The target is a transcriptional repressor from a Chloroflexota bacterium.

Target sequence: MKALVEQVEGILKFRGKRLTKQRRLIIETLKNLQGHFDVQDLHRRVEEADHRISLSTVYRTVNLLKELGFLRALDIGEGYTLYEVVPEFEHHHLVCIRCGRIVEFHCEHCEAIHRRLAENYGFEIVSSQVVLQGYCPKCREELNTEAL

Starting minibinder: QRRRELVRLFRELFRLLNRRLERQRLQVVKITITFRLRGRNGREYELIIIYAPGSSPFFIVAIASPRGYFLVPARATDADLIDRFLRAIRPPSR

Co-folded model of the target and the binder:
């Protein structure tokens, strides 16, 4: 549970920087979130522990963690960005545009195509992410019924 | 030939992805694929591909780097722009 904070501190120390007390609290708060979060939701939870921590401090901390590779941004459109701690296993997301639910799925063939892109152009693919916007099975069924 | 391979590769990707989603009873409206690439001089880039089933089979939206980004115009849904950019940033020996 403290492993994420220690990992971040290790990288920052190598870069000659330290993790502030406020950023440490933000990281500790974020580990208690399950699944995906936005910056405003994280800020509300951080304020419960320390009301002096501003939204901009939370935003800068989230961006730092993304830059360091600990968070992955999930751009779901309309100016909303969700984040997750980089998972041990690759997975992909569909965001339901009707109800907002996030459905996780995996696609083995997608990774094979990613490797072919790297081979064809000689890049190292650092990471890849597939985000889908559409309808979950429940909302898909409701929309089909409504069309009748 | 390499230009046509890129288009074919993305079309294949989207066909496979769409087939997988139908099996899981998901209906997709928009697919966004983001690659983080390490290219020439060790710089990292983001290649962002947006596709909407039932429209042009291929949209190219943005290539982002630490120093800024290059936007591919929405009306130029053309694998040539991706291919030219990828060749410009790839490592020299590959």
């Amino acid at each position: 549970m403290k492993a994420l904070v220690e990992q971040v501190e290790g990288i920052l120390k190598f870069r000659g920087k330290r993790l502030t007390k406020q950023r440490r609290l933000i990281i500790e708060t974020l580990k208690n979130l399950q699944g995906h979060f936005d910056v405003q939701d994280l800020h509300r939870r951080v304020e419960e522990a320390d009301h002096r921590i501003s939204l901009s401090t939370v935003y800068r901390t989230v961006n730092l963690l993304k830059e360091l590779g600990f968070l992955r941004a999930l751009d779901i459109g309309e100016g909303y960005t969700l984040y997750e701690v980089v998972p041990e296993f690759e997975h992909h997301h569909l965001v339901c545009i009707r109800c907002g639910r996030i459905v996780e799925f995996h696609c083995e063939h997608c990774e094979a195509i990613h490797r072919r892109l790297a081979e064809n152009y000689g890049f190292e693919i650092v990471s890849s992410q597939v985000v889908l916007q559409g309808y979950c099975p429940k909302c898909r069924e409701e929309l089909n019924t409504e069309a009748l | 030939q390499r230009r046509r391979e890129l288009v074919r590769l993305f079309r294949e990707l989207f066909r496979l992805l769409n087939r997988r989603l139908e099996r899981q009873r998901l209906q997709v409206v928009k697919i966004t694929i983001t690659f983080r690439l390490r290219g020439r001089n060790g710089r990292e880039y983001e290649l962002i591909i947006i596709y909407a089933p039932g429209s042009s089979p291929f949209f190219i939206v943005a290539i982002a780097s630490p120093r800024g980004y290059f936007l591919v115009p929405a009306r130029a849904t053309d694998a040539d722009l991706i291919d030219r950019f990828l060749r410009a940033i790839r490592p020299p020996s590959r």

All structures and outcomes here are computed predictions, and none has been checked by experiment.

## Step 1: p.Leu26Trp/p.Gln27Glu/p.Arg90Ala

In the binder's loops, Leu26 touches target Leu94, Val103 and Pro137, and Arg90 touches target Tyr121 and Phe123. Gln27, opening the binder's first strand, lies against target Tyr135 and Arg140. The prediction is likely tighter binding than at the start, so all three swaps stay.

Trp26 spreads across target Leu94 to Cys96 and Gly134 to Pro137, while Glu27 and Ala90 keep the old partners. The broad indole probably covers this patch better, though no swap is isolated.

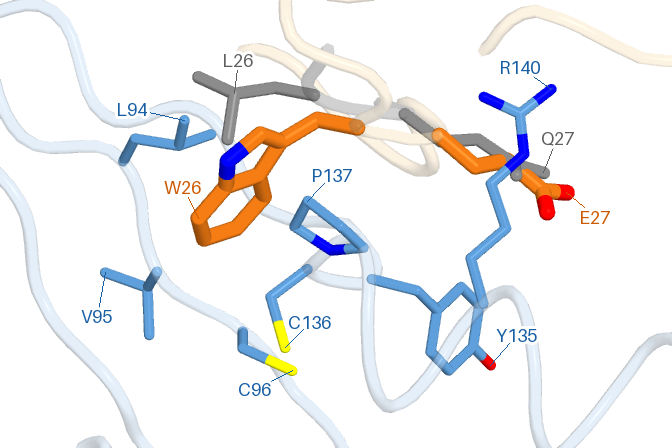
The p.Leu26Trp/p.Gln27Glu swaps near target Leu94, Tyr135 and Pro137, with old side chains gray, new ones orange and target residues blue. Here and below, any dashes link polar atoms that lie close in one sampled model; the description keeps to bonds found in a majority of the models.

## Step 2: p.Val29Leu

Binder Val29, on the first strand, touches target Ile97, Gly134 and Tyr135. With leucine in place, the modelled binder plausibly binds the same, so valine stays. Those contacts and the backbone pairing with target Gln133 persist, suggesting that the extra carbon adds little.

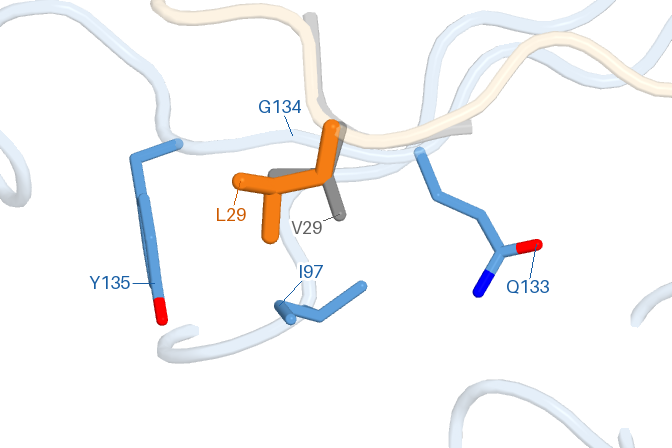
The p.Val29Leu swap beside target Ile97, Gln133 and Tyr135.

## Step 3: p.Arg20Ser/p.Glu27Val

Arg20, in the binder's first helix, hydrogen-bonds to the backbone of target His106, and Glu27 rests on target Tyr135 and Arg140. Relative to the best design so far, predicted binding is probably unchanged, and neither swap is kept.

Ser20 loses the hydrogen bond, while Val27 keeps its neighbors and its backbone bond to target Tyr135. Neither original charge looks essential.

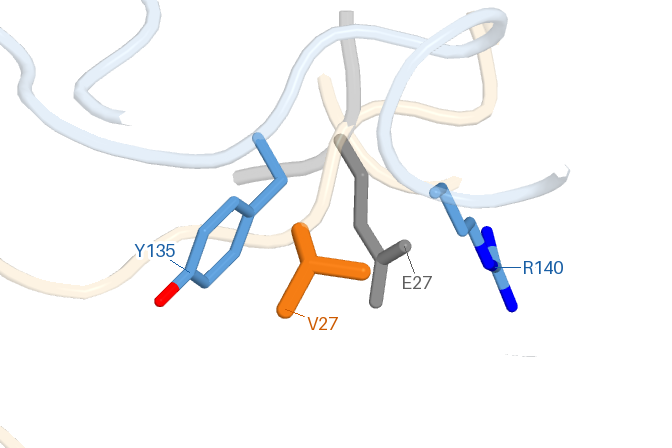
The p.Glu27Val swap with target Tyr135 and Arg140.

## Step 4: p.Glu5Gln/p.Leu17Lys/p.Ala90Ser

On the binder's first helix, Glu5 forms a salt bridge with target Arg116 and Leu17 touches target Phe105. Binder Ala90 meets target Tyr121 and Phe123. Computed binding is likely looser than for the best design so far, so the set is dropped.

Gln5 gives up the salt bridge, Lys17 finds no stable partner, and Ser90 trades aromatic packing for a hydrogen bond to the backbone of target Tyr121. Losing either the charge pair or the nonpolar contacts could be responsible.

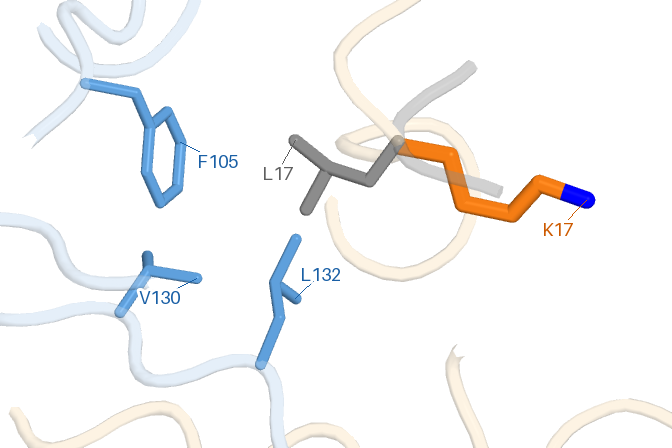
The p.Leu17Lys swap near target Phe105, Val130 and Leu132.

## Step 5: p.Arg2Met/p.Leu37Lys

The binder's helical Arg2 touches target Asn120, and its strand residue Leu37 touches target Phe123. With both swaps in place, binding is expected to be about the same, and neither is retained.

Met2 reaches target Tyr121 and Phe123, whereas Lys37 only grazes the surface. A hydrophobic gain may offset a loss.

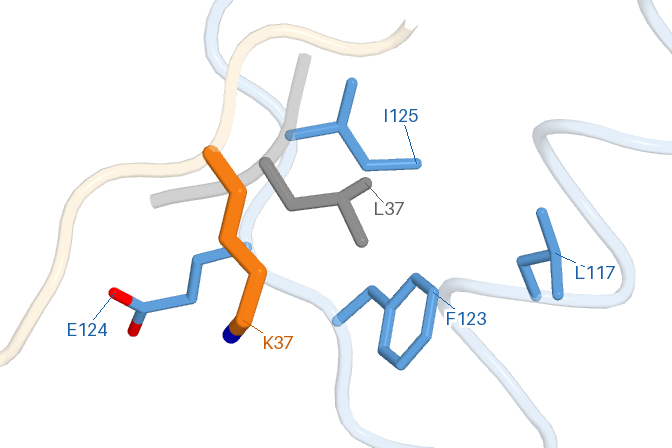
The p.Leu37Lys swap near target Phe123 and Glu124.

## Step 6: p.Ile33Phe

Ile33, midway along the binder's first strand, sits against target Val130. Relative to the best design so far, phenylalanine probably binds the same in the model, so isoleucine stays. The ring still touches only target Val130, so its bulk seems to buy nothing.

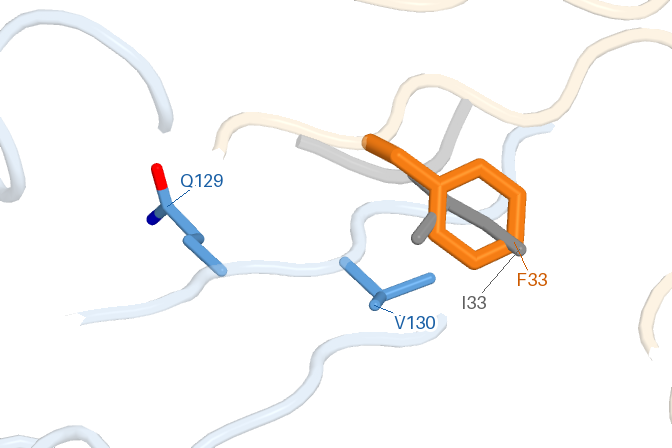
The p.Ile33Phe swap beside target Gln129 and Val130.

## Step 7: p.Arg2Asn/p.Trp26Ile/p.Thr32Leu

Binder Arg2 meets target Asn120, Trp26 covers the patch around target Cys96 and Cys136, and Thr32 pairs backbones with target Val131. The variant is predicted to be looser than the best design so far and is discarded.

Ile26 reaches only target Leu94 and Pro137, Asn2 makes little contact, and Leu32 preserves the pairing. Losing the indole is the likeliest cause, in line with step 1, although the other swaps may contribute.

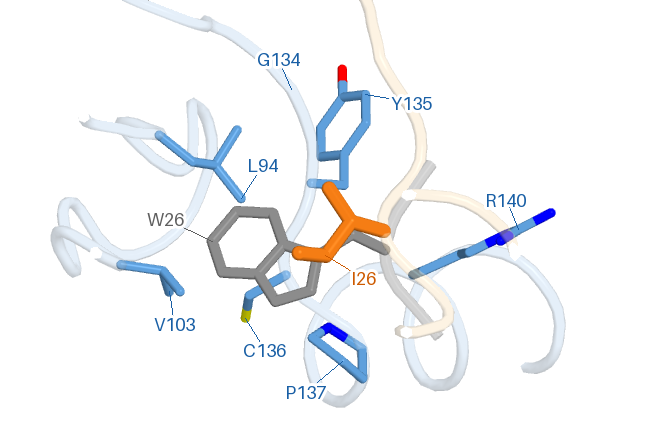
The p.Trp26Ile swap among target Leu94, Cys136 and Pro137.

## Step 8: p.Leu13Asn/p.Glu22Arg/p.Glu27Gln

In the binder's first helix, Leu13 touches target Ile113 and Glu22 has no lasting contact. Binder Glu27 lies on target Tyr135 and Arg140. With these swaps, modelled binding is plausibly unchanged, and none carries forward.

Asn13 shifts to target His109, Arg22 sits near the like-charged target Arg140, and Gln27 keeps the same contacts. Any repulsion or lost packing appears to be tolerated.

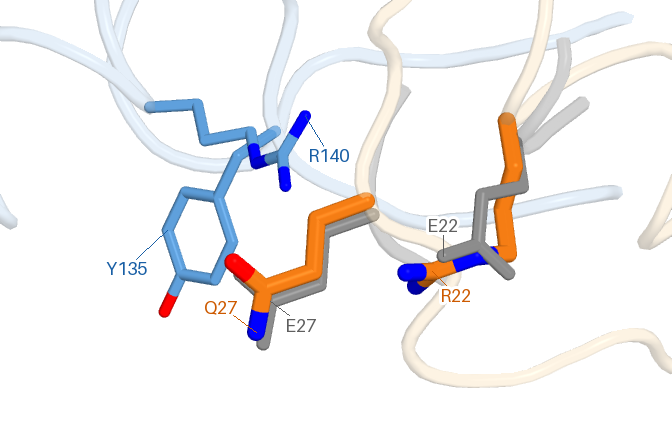
The p.Glu22Arg/p.Glu27Gln swaps with target Tyr135 and Arg140.

## Step 9: p.Phe35Ile

From the binder's first strand, Phe35 contacts target Ile113, His114, Leu117 and Ser128. Relative to the best design so far, the swap is predicted to bind better, and it is kept.

Ile35 touches target His114, Leu117 and Ile125, and binder Leu9 picks up target Ala112. A smaller, beta-branched side chain suits a strand and may let the target's helix settle more comfortably.

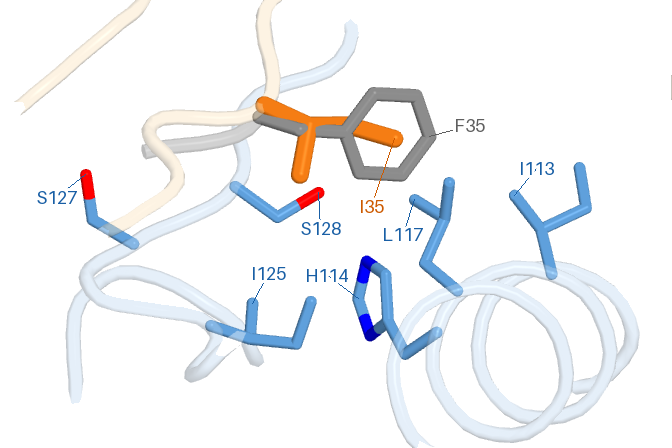
The p.Phe35Ile swap among target His114, Leu117 and Ile125.

## Step 10: p.Leu9Ile/p.Leu86Gln

Binder Leu9, on the first helix, touches target Ala112, Ile113 and Arg116, while Leu86, on the second, meets target Tyr121 and Phe123. Predicted binding is likely looser than for the best design so far, so both leucines stay.

Ile9 moves to target Leu117, neighboring helix contacts rearrange, and Gln86 loses the aromatic pair. Polarity at 86, beta-branching in the helix at 9, or both could explain it.

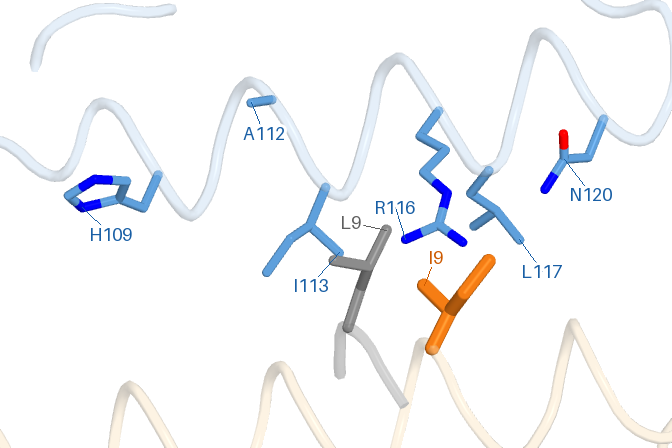
The p.Leu9Ile swap near target Ala112, Ile113, Arg116 and Leu117.

## Step 11: p.Pro91Val

Pro91, in the binder's tail loop, rests against target Gly122 and Phe123. With valine in place, the modelled binder plausibly binds worse, so proline remains. Val91 makes no lasting contact, which suggests that proline's rigid ring holds the tail against the target.

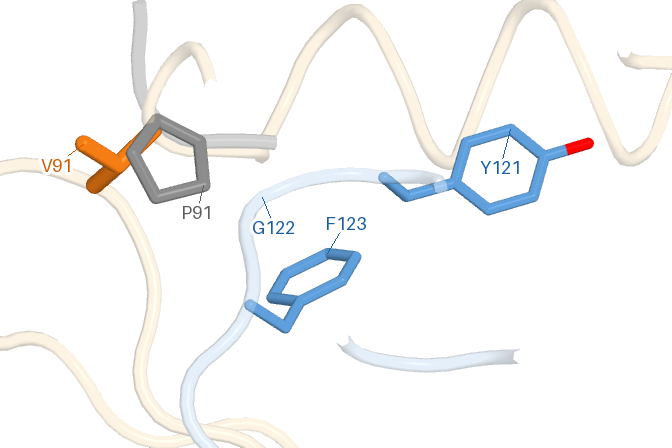
The p.Pro91Val swap beside target Tyr121, Gly122 and Phe123.

## Step 12: p.Leu21Phe/p.Arg25Gly

Binder Leu21, late in the first helix, touches target Leu94 and Leu132, and Arg25 in the following loop touches target Pro137. Relative to the best design so far, computed binding is probably better, and both swaps carry forward.

Phe21 adds target Phe105, while binder Leu17 and Val28 gain target Leu132. Gly25 loses its packing but keeps a backbone hydrogen bond to target Arg140. The ring may fill out a hydrophobic cluster while glycine eases the turn, but their contributions cannot be separated.

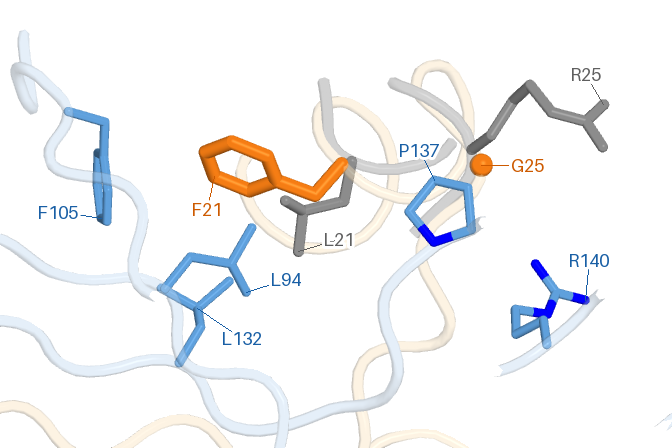
The p.Leu21Phe/p.Arg25Gly swaps with target Leu94, Phe105, Leu132 and Arg140.

## Step 13: p.Ile33Gln

Binder Ile33 still leans on target Val130. The variant is predicted to be on par with the best design so far and is not adopted. Gln33 keeps that contact, as phenylalanine does, so the position seems undemanding about side-chain chemistry.

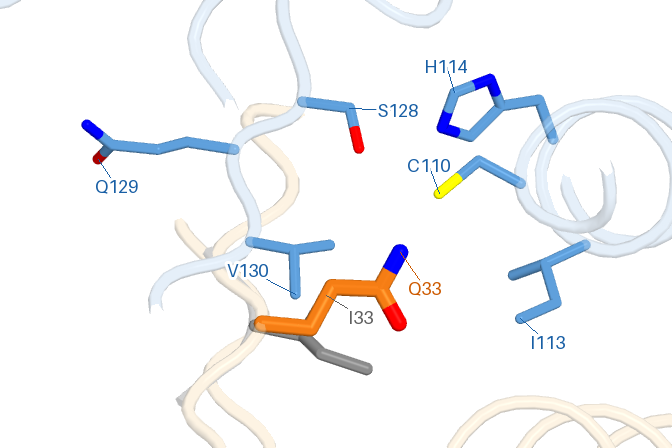
The p.Ile33Gln swap near target Ile113, His114 and Val130.

## Step 14: p.Lys30Glu

Binder Lys30 lies against target Gln133 and pairs with its backbone. With glutamate in place, predicted binding is plausibly the same, so lysine stays. Glu30 keeps the pairing and hydrogen-bonds to that glutamine, so the backbone probably matters more than the charge.

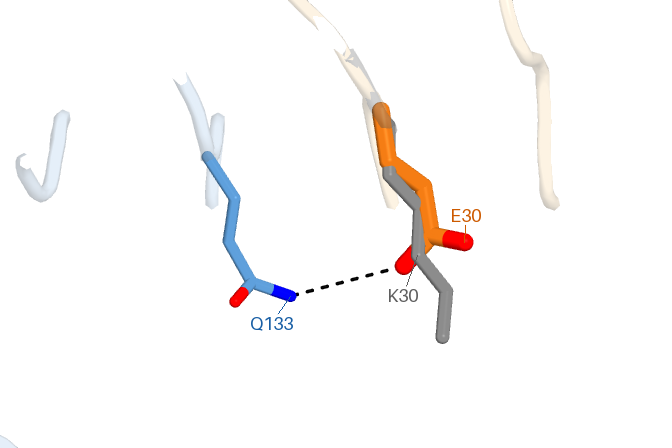
The p.Lys30Glu swap beside target Gln133.

## Step 15: p.Gln1Asn/p.Arg8Gln

Neither the binder's terminal Gln1 nor its helical Arg8 holds onto the target. Relative to the best design so far, modelled binding is probably the same, and the swaps are left out. The replacements make no stable contact either, which likely explains the tie.

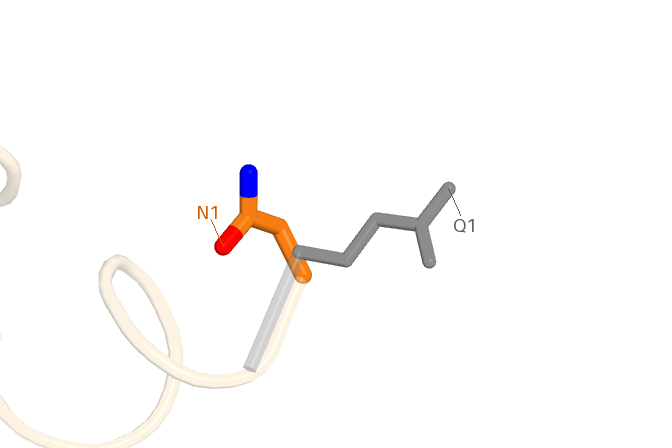
The p.Gln1Asn swap, with no target residue close enough to draw.

## Step 16: p.Glu27Asn/p.Val29Thr/p.Glu44Asn

Binder Glu27 and Val29 both touch target Tyr135, and Glu44, on the second strand, touches target Val126. Expected binding is on par with the best design so far, which stays unchanged.

Asn27 stops packing against the tyrosine, Thr29 adds a hydrogen bond to the backbone of target Gln133, and Asn44 only brushes its partner. The intact strand pairing may cushion these changes.

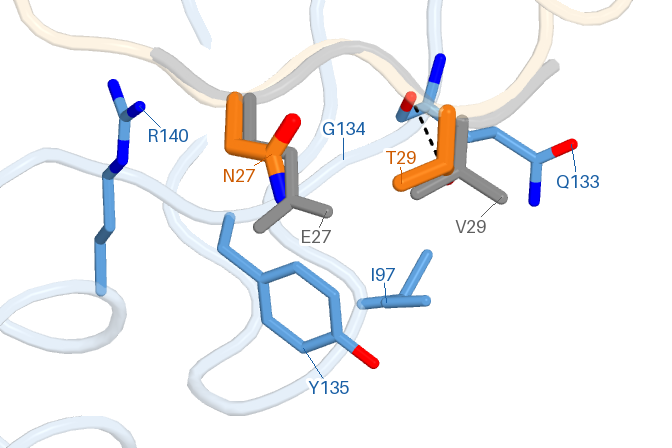
The p.Glu27Asn/p.Val29Thr swaps near target Gln133, Tyr135 and Arg140.

## Step 17: p.Leu13Ala

Binder Leu13 now touches target Cys107 and Ile113. With alanine in place, computed binding is plausibly the same, and leucine stays. Ala13 only skims the target, but binder Leu17 picks up target Cys107, perhaps compensating.

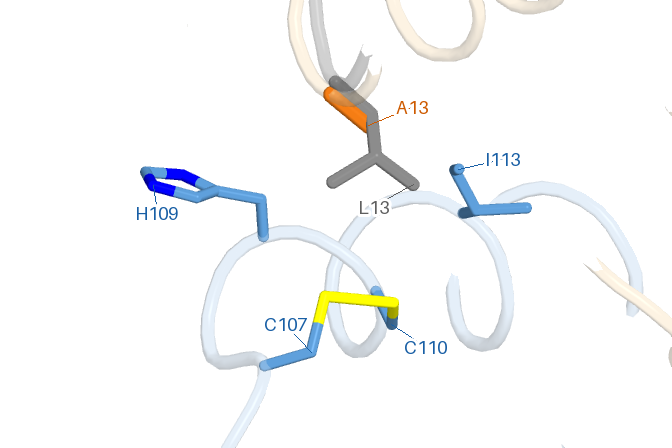
The p.Leu13Ala swap near target Cys107, His109 and Ile113.

## What the predictions favor

The best design overall comes from step 12 and is predicted to bind far better than the start. It carries p.Leu21Phe/p.Arg25Gly/p.Leu26Trp/p.Gln27Glu/p.Phe35Ile/p.Arg90Ala.

Final sequence: QRRRELVRLFRELFRLLNRRFERQGWEVVKITITIRLRGRNGREYELIIIYAPGSSPFFIVAIASPRGYFLVPARATDADLIDRFLRAIAPPSR

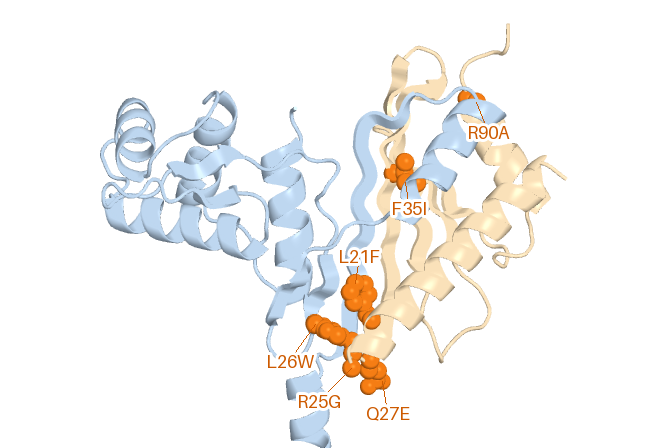
The final complex, with the target pale blue, the binder pale orange and side chains that differ from the start as orange spheres.

The predictions favor a binder strand, residues 27 to 38, whose backbone pairs with the target from Tyr135 back to Glu124. Binder positions 27, 29, 30 and 33 tolerate varied side chains, as does helix position 13, whereas 35 does better with compact isoleucine than with phenylalanine.

Around that strand, they favor nonpolar packing. Binder Trp26 covers the patch between target Leu94 and Pro137, and Phe21, introduced with Gly25, joins target Phe105 and Leu132, though the evidence for both rings comes from combined swaps. At the other end, binder Leu86, Ala90 and rigid Pro91 cover target Tyr121 to Phe123.

The clearest thing to avoid is valine in place of binder Pro91. With less certainty about individual blame, the predictions also argue against shrinking Trp26, putting polar residues at 17, 86 or 90, introducing beta-branching at 9, and breaking the salt bridge from Glu5 to target Arg116.